The target was the MCM-like protein MJ0961 of Methanocaldococcus jannaschii: RNEELIETLNELGRKKNIIDILSNYLISQIKGYELVKKAIFLQQIKGAFKFLPDGTPLRRDSHILLITDPGIGKSTMLRRIARLFPQNAYASVTTATGGGLTAIVTREATEIGDGWVVKPGVFVRANEGTACIDELTVDKNVMKYILEAMESQTIHVNKGGINVKLPARCAVLAACNPKRGRFDRNLTVIEQIDIPAPLLSRFDLIFPLMDKPNRKSDEEIAEHILNTHIETATKDYKILGAIDIDGITVDEKLLKYYIIYARSCAYIEENQDLYLGEFDETKLIMPYLTDKAKKMIKKYYLEMRKLGEGDNPIPITARQLEAIIRIAEMHAKARLSDKVEDVDAEVAISIIDDCLKQVAYD

The starting binder was a nanobody, numbered here sequentially rather than by an antibody scheme: EVQLVESGGGVVQPGGSLRLSCAASGFTFSDYTLYWYRQAAGIERELIASIDTGGDTNYVKSVKGRFTISRDNSENTMYLQMNSLRAEDTGLYYCATDYYDFLTGSEYDYWGQGTLVTVSS

Folding the sequences together gives this model.
């Protein structure tokens, strides 16, 4: 443990715009999409580790689906996140099998004869991390495996005398193209999603990313891409580079430390005693939801439920309420707070609201 | 209807080469791990090579470096390239496959009829 590092991380957490800065730094390969970048950054922080009264753990991961026109950079975003931590993993559905996503059980020759071997798939390898699933298309052969992995977060294997449970507690960051390869502006977003409703319902956040033909925007995007290639080609330039935040140099290494520090809630003083003794993660102190934050989230949920009466296409359920709470928890942790406050709820609501409005109206 | 049909067996001189094929039908080929087994006279079948759904291969020590298992998912066909053949490689060669469906707990094991390989001077 480095006391100097901890003080640097705490100083970063006190910056009022730190989440915006770090999310843009995390995904600096593309320009724009600040809300999407923030959501993906928060996904890496994870929600609070909590339990129901019967001891059942609450889900702390949010699942994100990106539906993009070609050329937006969805694969770049996914590969960037997949490389962020050893526990993150990448797969493309077009080349994946059900076993490759979950688990493969094979017979192999060993020194003592042949035996059954269990090989973890992407969801198992991404346990406690993020599974980045690219080219999520309607492929009936793999759909059922993805759905099961996201629902149960456990892969059961019972074959050849092997009876094991493989944990698959991961966040999912998935990407695909619209049904016809590109968004048609004459159709709603929901009409152009080629993903069955059961699987689609497992994603907390669905972001449509459209390549809107705009000469000014196209020029800005092209300039950003060209500048990125120039910067990565120079002899002394680091990939991603480093940025300065009020005298603190932030590079890839410090970014990773910050995310881990926030995720673990090690910034909360009461948790530090647990790390000195025998560690029990069920006793960790997590940010708690303040009354102001609770009221703000409840008000939004009830207002959106009211809009969903009649023929309104906005589908808000208790699942979205839980997603708002998780995102607010992620935001509080990301600013190193022991409280989920109204500012955290505001950001979580803005992310969910943006997703729902784009899917329903655009 | 599941079927595995081996071909390519025959008589070959020591040091020679032979390529076995296994044509598969009646199941989703890409989802299955594939195997070659061989059975010499008076001996139990032995696993000699496997190739999983991701293309990872495994070989028994006696064939490692001489035999190569491969699969072509577009043709639903598995192959065994056998080089530097020896008299002890003589036997009946079977293709086999299995699948474990973690959703149902069901196991599926399928076998071919075998193709004869004879290595003699």
């Amino acid at each position: 443990r480095n006391e100097e590092l901890i003080e640097t991380l705490n100083e970063l957490g006190r910056k009022k715009n730190i989440i915006d800065i770090l999310s843009n730094y995390l995904i600096s390969q593309i320009k724009g999409y600040e809300l999407v970048k923030k959501a993906i950054f928060l996904q890496q922080i994870k929600g609070a580790f909590k339990f129901l009264p019967d001891g059942t753990p609450l889900r702390r991961d949010s699942h994100i689906l990106l539906i993009t026109d070609p050329g937006i950079g969805k694969s770049t975003m996914l590969r960037r996140i997949a490389r962020l931590f050893p526990q993150n993993a990448y797969a493309s559905v077009t080349t994946a099998t059900g076993g490759g996503l979950t688990a493969i059980v094979t017979r192999e020759a060993t020194e003592i004869g042949d035996g059954w071997v269990v090989k973890p798939g992407v969801f198992v390898r991404a346990n406690e991390g993020t599974a980045c699933i690219d080219e999520l298309t309607v492929d009936k052969n793999v759909m059922k495996y993805i759905l099961e992995a996201m629902e149960s977060q456990t892969i059961h294997v019972n074959k050849g005398g092997i009876n094991v449970k493989l944990p698959a507690r991961c966040a999912v960051l998935a990407a695909c193209n619209p049904k016809r390869g590109r968004f048609d502006r004459n159709l709603t977003v929901i009409e152009q999603i080629d993903i069955p409703a059961p699987l689609l319902s497992r994603f907390d956040l669905i972001f449509p990313l459209m390549d809107k033909p705009n000469r000014k925007s196209d020029e800005e995007i092209a300039e950003h891409i060209l500048n990125t290639h120039i910067e990565t080609a120079t002899k002394d330039y680091k990939i991603l580079g480093a940025i300065d935040i009020d005298g603190i140099t932030v590079d890839e290494k410090l970014l990773k430390y910050y995310i881990i520090y926030a995720r673990s809630c090690a910034y909360i003083e009461e948790n530090q005693d647990l790390y000195l003794g025998e560690f029990d993660e069920t006793k960790l102190i997590m940010p708690y939801l303040t009354d102001k934050a609770k009221k703000m989230i409840k008000k939004y949920y009830l207002e959106m439920r009211k809009l969903g009466e009649g023929d309104n296409p906005i589908p808000i359920t208790a699942r979205q309420l839980e997603a708002i709470i998780r995102i607010a928890e992620m935001h509080a942790k990301a600013r190193l707070s022991d409280k989920v406050e109204d500012v955290d709820a505001e950001v979580a609501i803005s992310i969910i609201d943006d997703c729902l409005k784009q899917v329903a109206y655009d | 209807e599941v079927q595995l049909v081996e071909s390519g067996g025959g008589v070959v001189q020591p040091g020679g080469s032979l390529r076995l094929s296994c044509a598969a039908s009646g199941f989703t080929f890409s989802d299955y791990t594939l195997y070659w087994y061989r059975q010499a006279a008076g001996i139990e079948r032995e696993l000699i090579a496997s190739i999983d759904t991701g293309g990872d291969t495994n070989y028994v020590k006696s064939v490692k470096g001489r035999f190569t298992i491969s699969r072509d998912n577009s043709e639903n066909t598995m192959y065994l390239q056998m080089n530097s053949l020896r008299a002890e490689d003589t036997g009946l060669y079977y293709c086999a496959t299995d699948y474990y469906d973690f959703l149902t707990g069901s196991e599926y094991d399928y076998w071919g009829q075998g193709t004869l390989v004879t290595v003699s001077s």

The site comprised target strands around T106 and N158 and helices bearing T102 and Y145. The binder's CDR1, CDR2 and framework lay along target T106 to A109, while CDR3 reached the helices and the strand from I155 to K159. All structures and binding effects described here were computed, not measured.

The first mutant, F102L+L103E, was predicted to fall far short of the starting design, which remained the current lead. In CDR3, F102 had rested against target T102, Y145, E148 and I155, and L103 against K144, Y145 and E148. The mutant could not be placed reliably. Losing an aromatic ring and bringing an acid near target E148 may both have hurt.

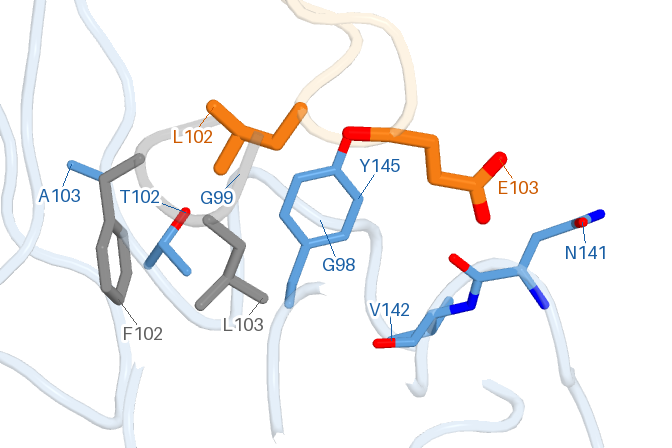
F102L+L103E near target T102 and Y145, with the old binder laid onto the new pose; old side chains are gray, new ones orange and target residues blue. Each close-up shows one of several predicted models, with close polar atoms joined by dashes; the text follows the consensus of the predictions, so the two can differ.

Relative to the starting design, G54Y+K61D raised predicted affinity and became the current lead. In CDR2, glycine had made no lasting contact, whereas tyrosine lay against target G100 and I104 and hydrogen-bonded to the G100 backbone. Framework D61 put a negative charge near target E111, so the tyrosine was the likelier source of the gain.

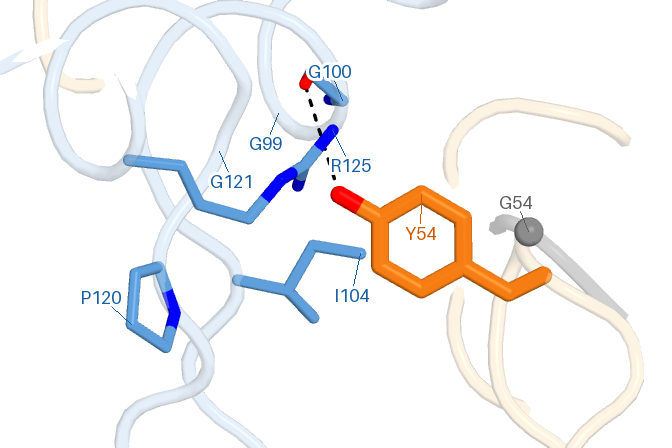
G54Y beside target G100 and I104.

S30R+D61K+Y110H was computed to be a neutral change and was not kept. In CDR1, S30 had only grazed target T97; the longer arginine formed a salt bridge with D139 and a hydrogen bond to the A96 backbone. Restoring K61 removed the like-charge pairing, and CDR3 position 110 made no stable contact with either side chain. The contacts did not explain why no benefit followed.

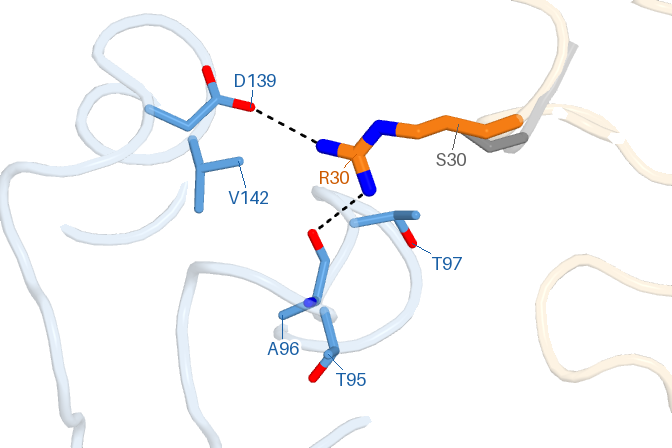
S30R beside target A96, T97 and D139.

The T53Q+D61K+S106T mutant was predicted to bind about as strongly as the current lead and was set aside. In CDR2, Q53 turned marginal contacts with target T97 and I104 into packing and a hydrogen bond to T97, while binder position 106 stayed unengaged. CDR3 lost contacts with target Y145 and I155, perhaps offsetting this.

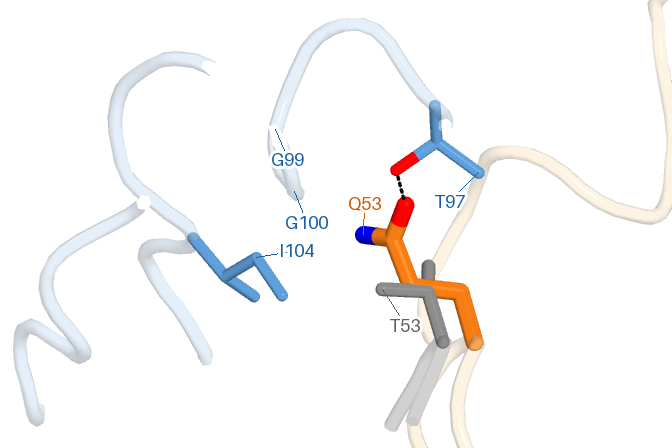
T53Q beside target T97 and I104.

The binder was next altered by D61K+F102W+Y110S, which probably loosened its modelled grip, and the current lead stood. F102 had touched only target I155 in this lead; tryptophan also met T102, Y145 and E148 and hydrogen-bonded to T102. However, binder Y99 lost its hydrogen bond to target Y145. Neither K61 nor S110 held the target, and no single mutation could be blamed.

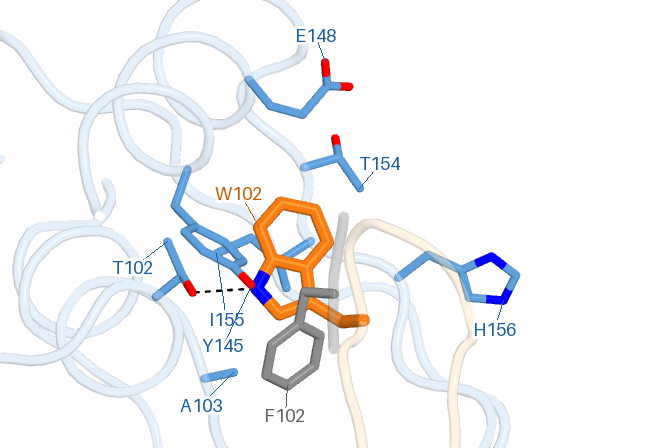
F102W among target T102, Y145, E148 and I155.

Given T33Q+Y35S, the binder was expected to bind far worse, and the pair was dropped. In CDR1, T33 had packed against target T106, while Y35 had lain along R107 and hydrogen-bonded to its backbone. No dependable binding pose emerged. Serine keeps a hydroxyl but lacks tyrosine's reach and flat surface, a plausible cause that this pair alone could not establish.

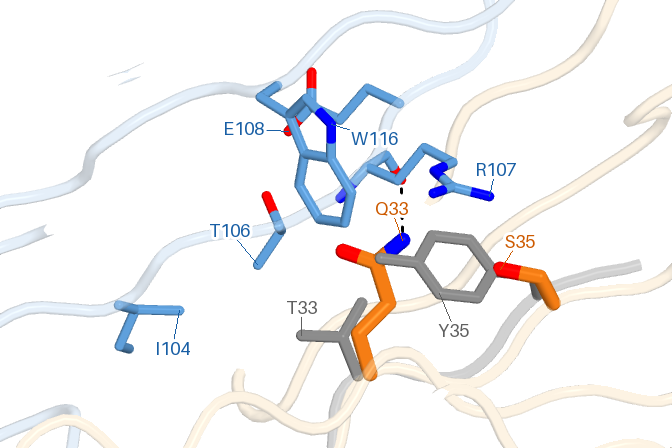
T33Q+Y35S near target T106 and R107.

Y35S+L103H underperformed the current lead by a wide predicted margin and was also discarded. Again the binder's placement was uncertain. Two large losses now shared Y35S, suggesting that the tyrosine's hold on target R107 mattered, although replacing leucine with polar histidine against target K144, Y145 and E148 could also have contributed.

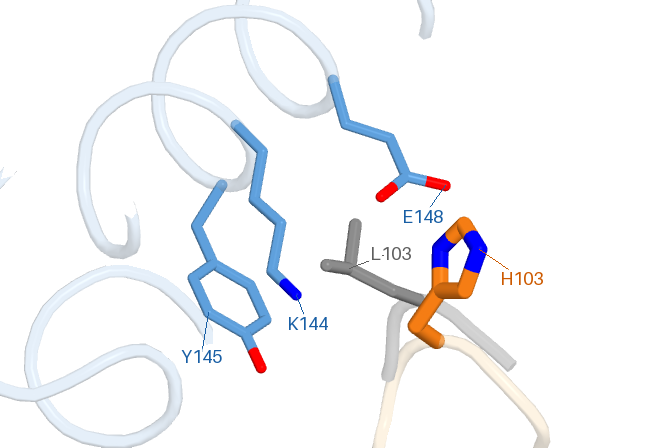
L103H near target K144, Y145 and E148.

With the current lead as baseline, S30R+T33Q+D61K+Y110H raised computed affinity, and all four mutations were carried forward. R30 again reached target A96 and D139, while K61 and H110 made no lasting contact. This set differed from the neutral third mutant only by T33Q, which therefore earned the credit in this background. Glutamine kept threonine's contact with target T106, added I104 and hydrogen-bonded to the V105 backbone. Its longer side chain apparently carried an amide within reach of the strand.

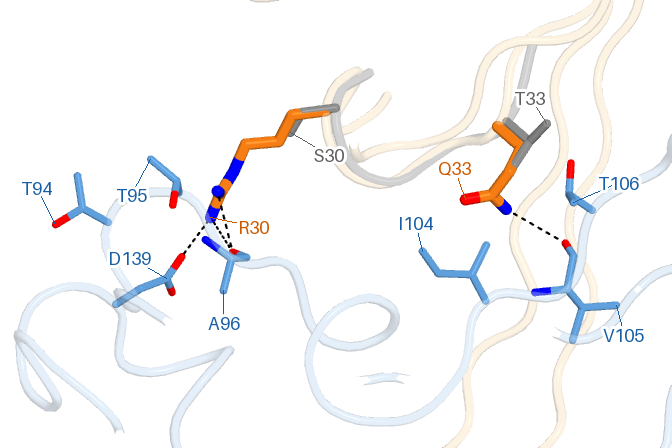
S30R and T33Q near target A96, D139 and I104 to T106.

F102W+S106T amounted to a neutral change in predicted binding and was not adopted. Tryptophan covered the same four target residues as phenylalanine did in the new lead, adding a hydrogen bond to T102. Binder position 106 remained unengaged, and R30 lost its bond to target A96. Small gains and losses may have balanced.

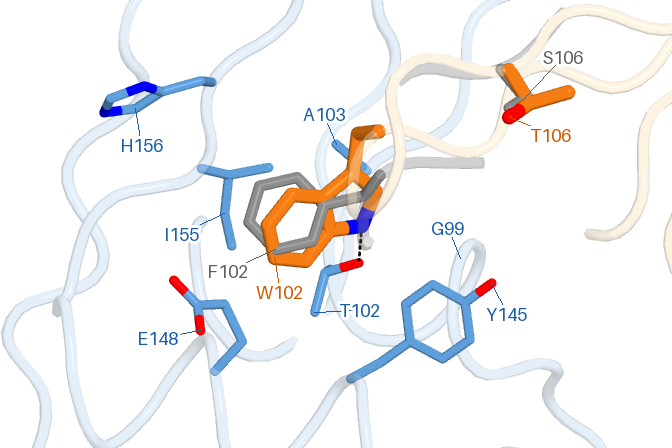
F102W+S106T with target T102, Y145, E148 and I155.

The Q33T+Y99H+F102W mutant was modelled as binding less strongly than the current lead and was rejected. Threonine gave up target I104 and the V105 backbone bond, and nearby binder residues Y35 and S50 each lost a hydrogen bond. In CDR3, H99 lost tyrosine's bond to target Y145 and merely brushed K159. The bond from W102 to target T102 apparently could not compensate.

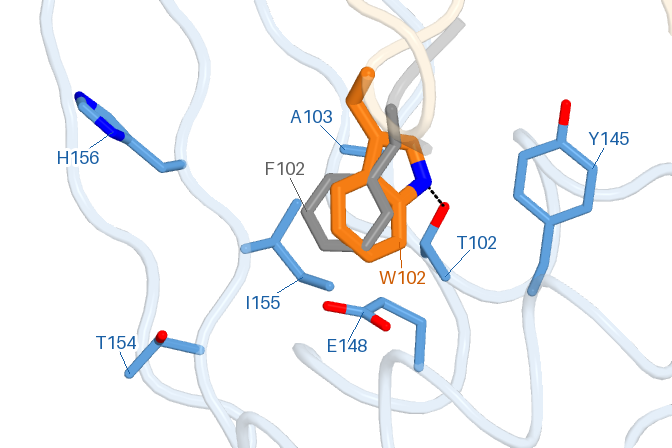
F102W beside target T102, Y145 and I155.

Altering the binder by Q33T+Y99T+F102W left its predicted grip about as it was, so the current lead stayed. The bonds from binder positions 33 and 99 to target V105 and Y145 were again absent, and T99 only skimmed V105 and W116. New contacts, including W102 with target A103 and binder Y37 with target D114, may have made up the difference.

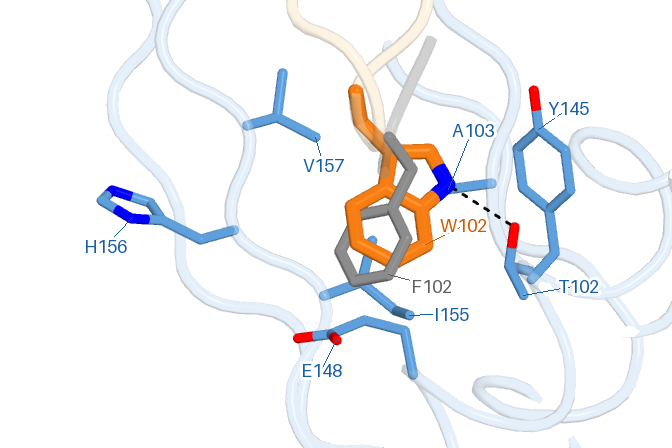
F102W beside target T102, A103 and Y145.

With just Q33T+F102W, the binder was expected to bind much as before, and the current lead was retained. T33 again lacked the V105 bond, while W102 bonded to target T102 and binder E107 gained a salt bridge with target K159. Comparison with the tenth mutant suggested that Y99H was unfavorable in this T33 background.

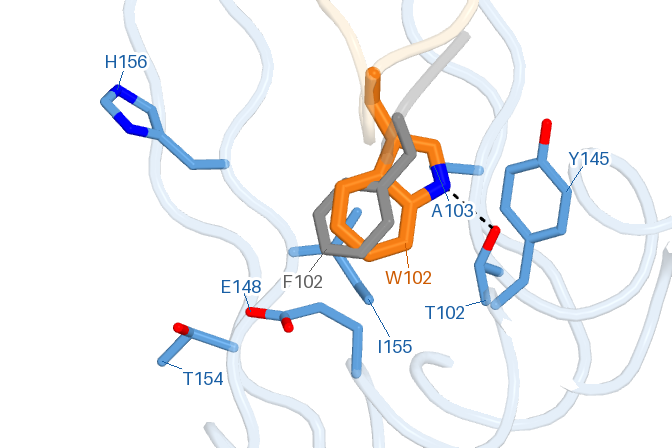
F102W with target T102, E148 and I155.

Y32H+D109E was predicted to be neutral and was not carried forward. Neither tyrosine nor histidine at CDR1 position 32 engaged the target, and the longer acid at CDR3 position 109 only just reached target R107. Both positions seemed peripheral.

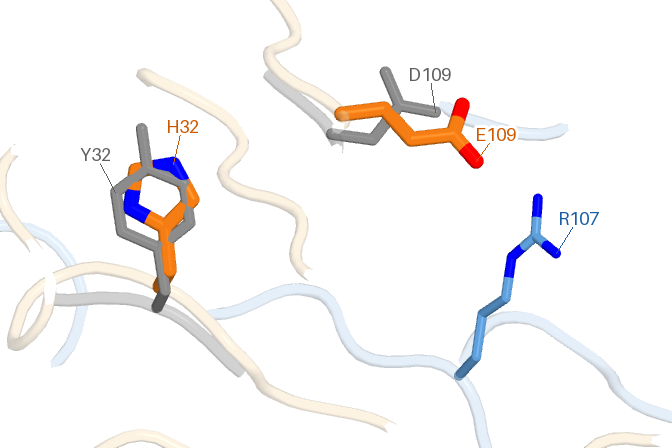
Y32H+D109E with target R107.

Y99H+F102W slightly raised predicted affinity over the current lead and replaced it. H99 gave up the hydrogen bond to target Y145 and made no stable contact, while W102 preserved phenylalanine's packing and bonded to target T102. The contacts did not explain why this pair helped when F102W+S106T had not. The mutant differed from the tenth only in retaining Q33, further supporting glutamine there.

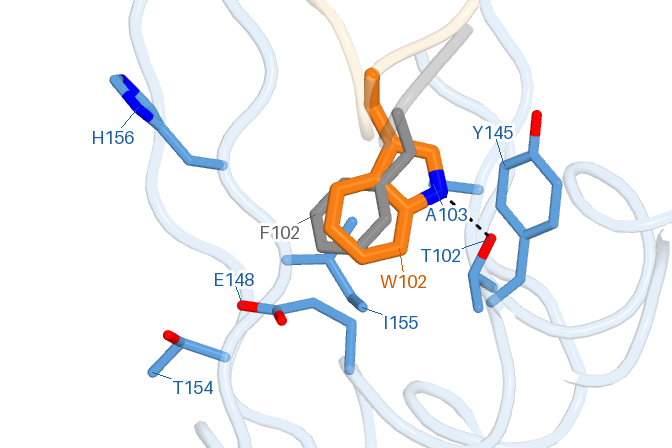
F102W amid target T102, Y145, E148 and I155.

This mutant was the best overall, carrying S30R+T33Q+G54Y+Y99H+F102W+Y110H. It was predicted to bind far better than the starting design, with moderate confidence in its modelled interface. Its sequence was: EVQLVESGGGVVQPGGSLRLSCAASGFTFRDYQLYWYRQAAGIERELIASIDTYGDTNYVKSVKGRFTISRDNSENTMYLQMNSLRAEDTGLYYCATDHYDWLTGSEYDHWGQGTLVTVSS

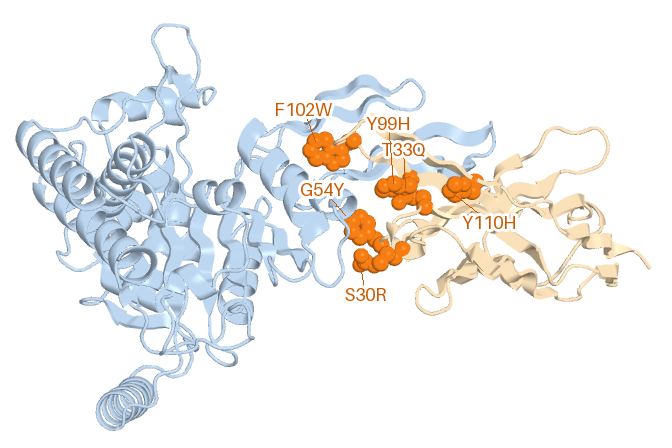
The final complex, with the target pale blue, the binder pale orange and side chains that differ from the start as orange spheres.

The predictions favored a binder that combined packing with hydrogen bonds to the target's backbone: glutamine at 33 for target V105, tyrosine at 35 for R107 and, most likely, tyrosine at 54 for G100. Against the helices they favored an aromatic residue at binder position 102, either phenylalanine or tryptophan, beside leucine at 103. Binder L47, D52, N58 and Y100 also carried the interface but were never varied. Binder positions 32, 106 and 109 appeared tolerant, while the preference at 99 depended on its background. The predictions argued against shrinking Y35 to serine or placing an acid or histidine at 103, although these changes were tested only in combinations.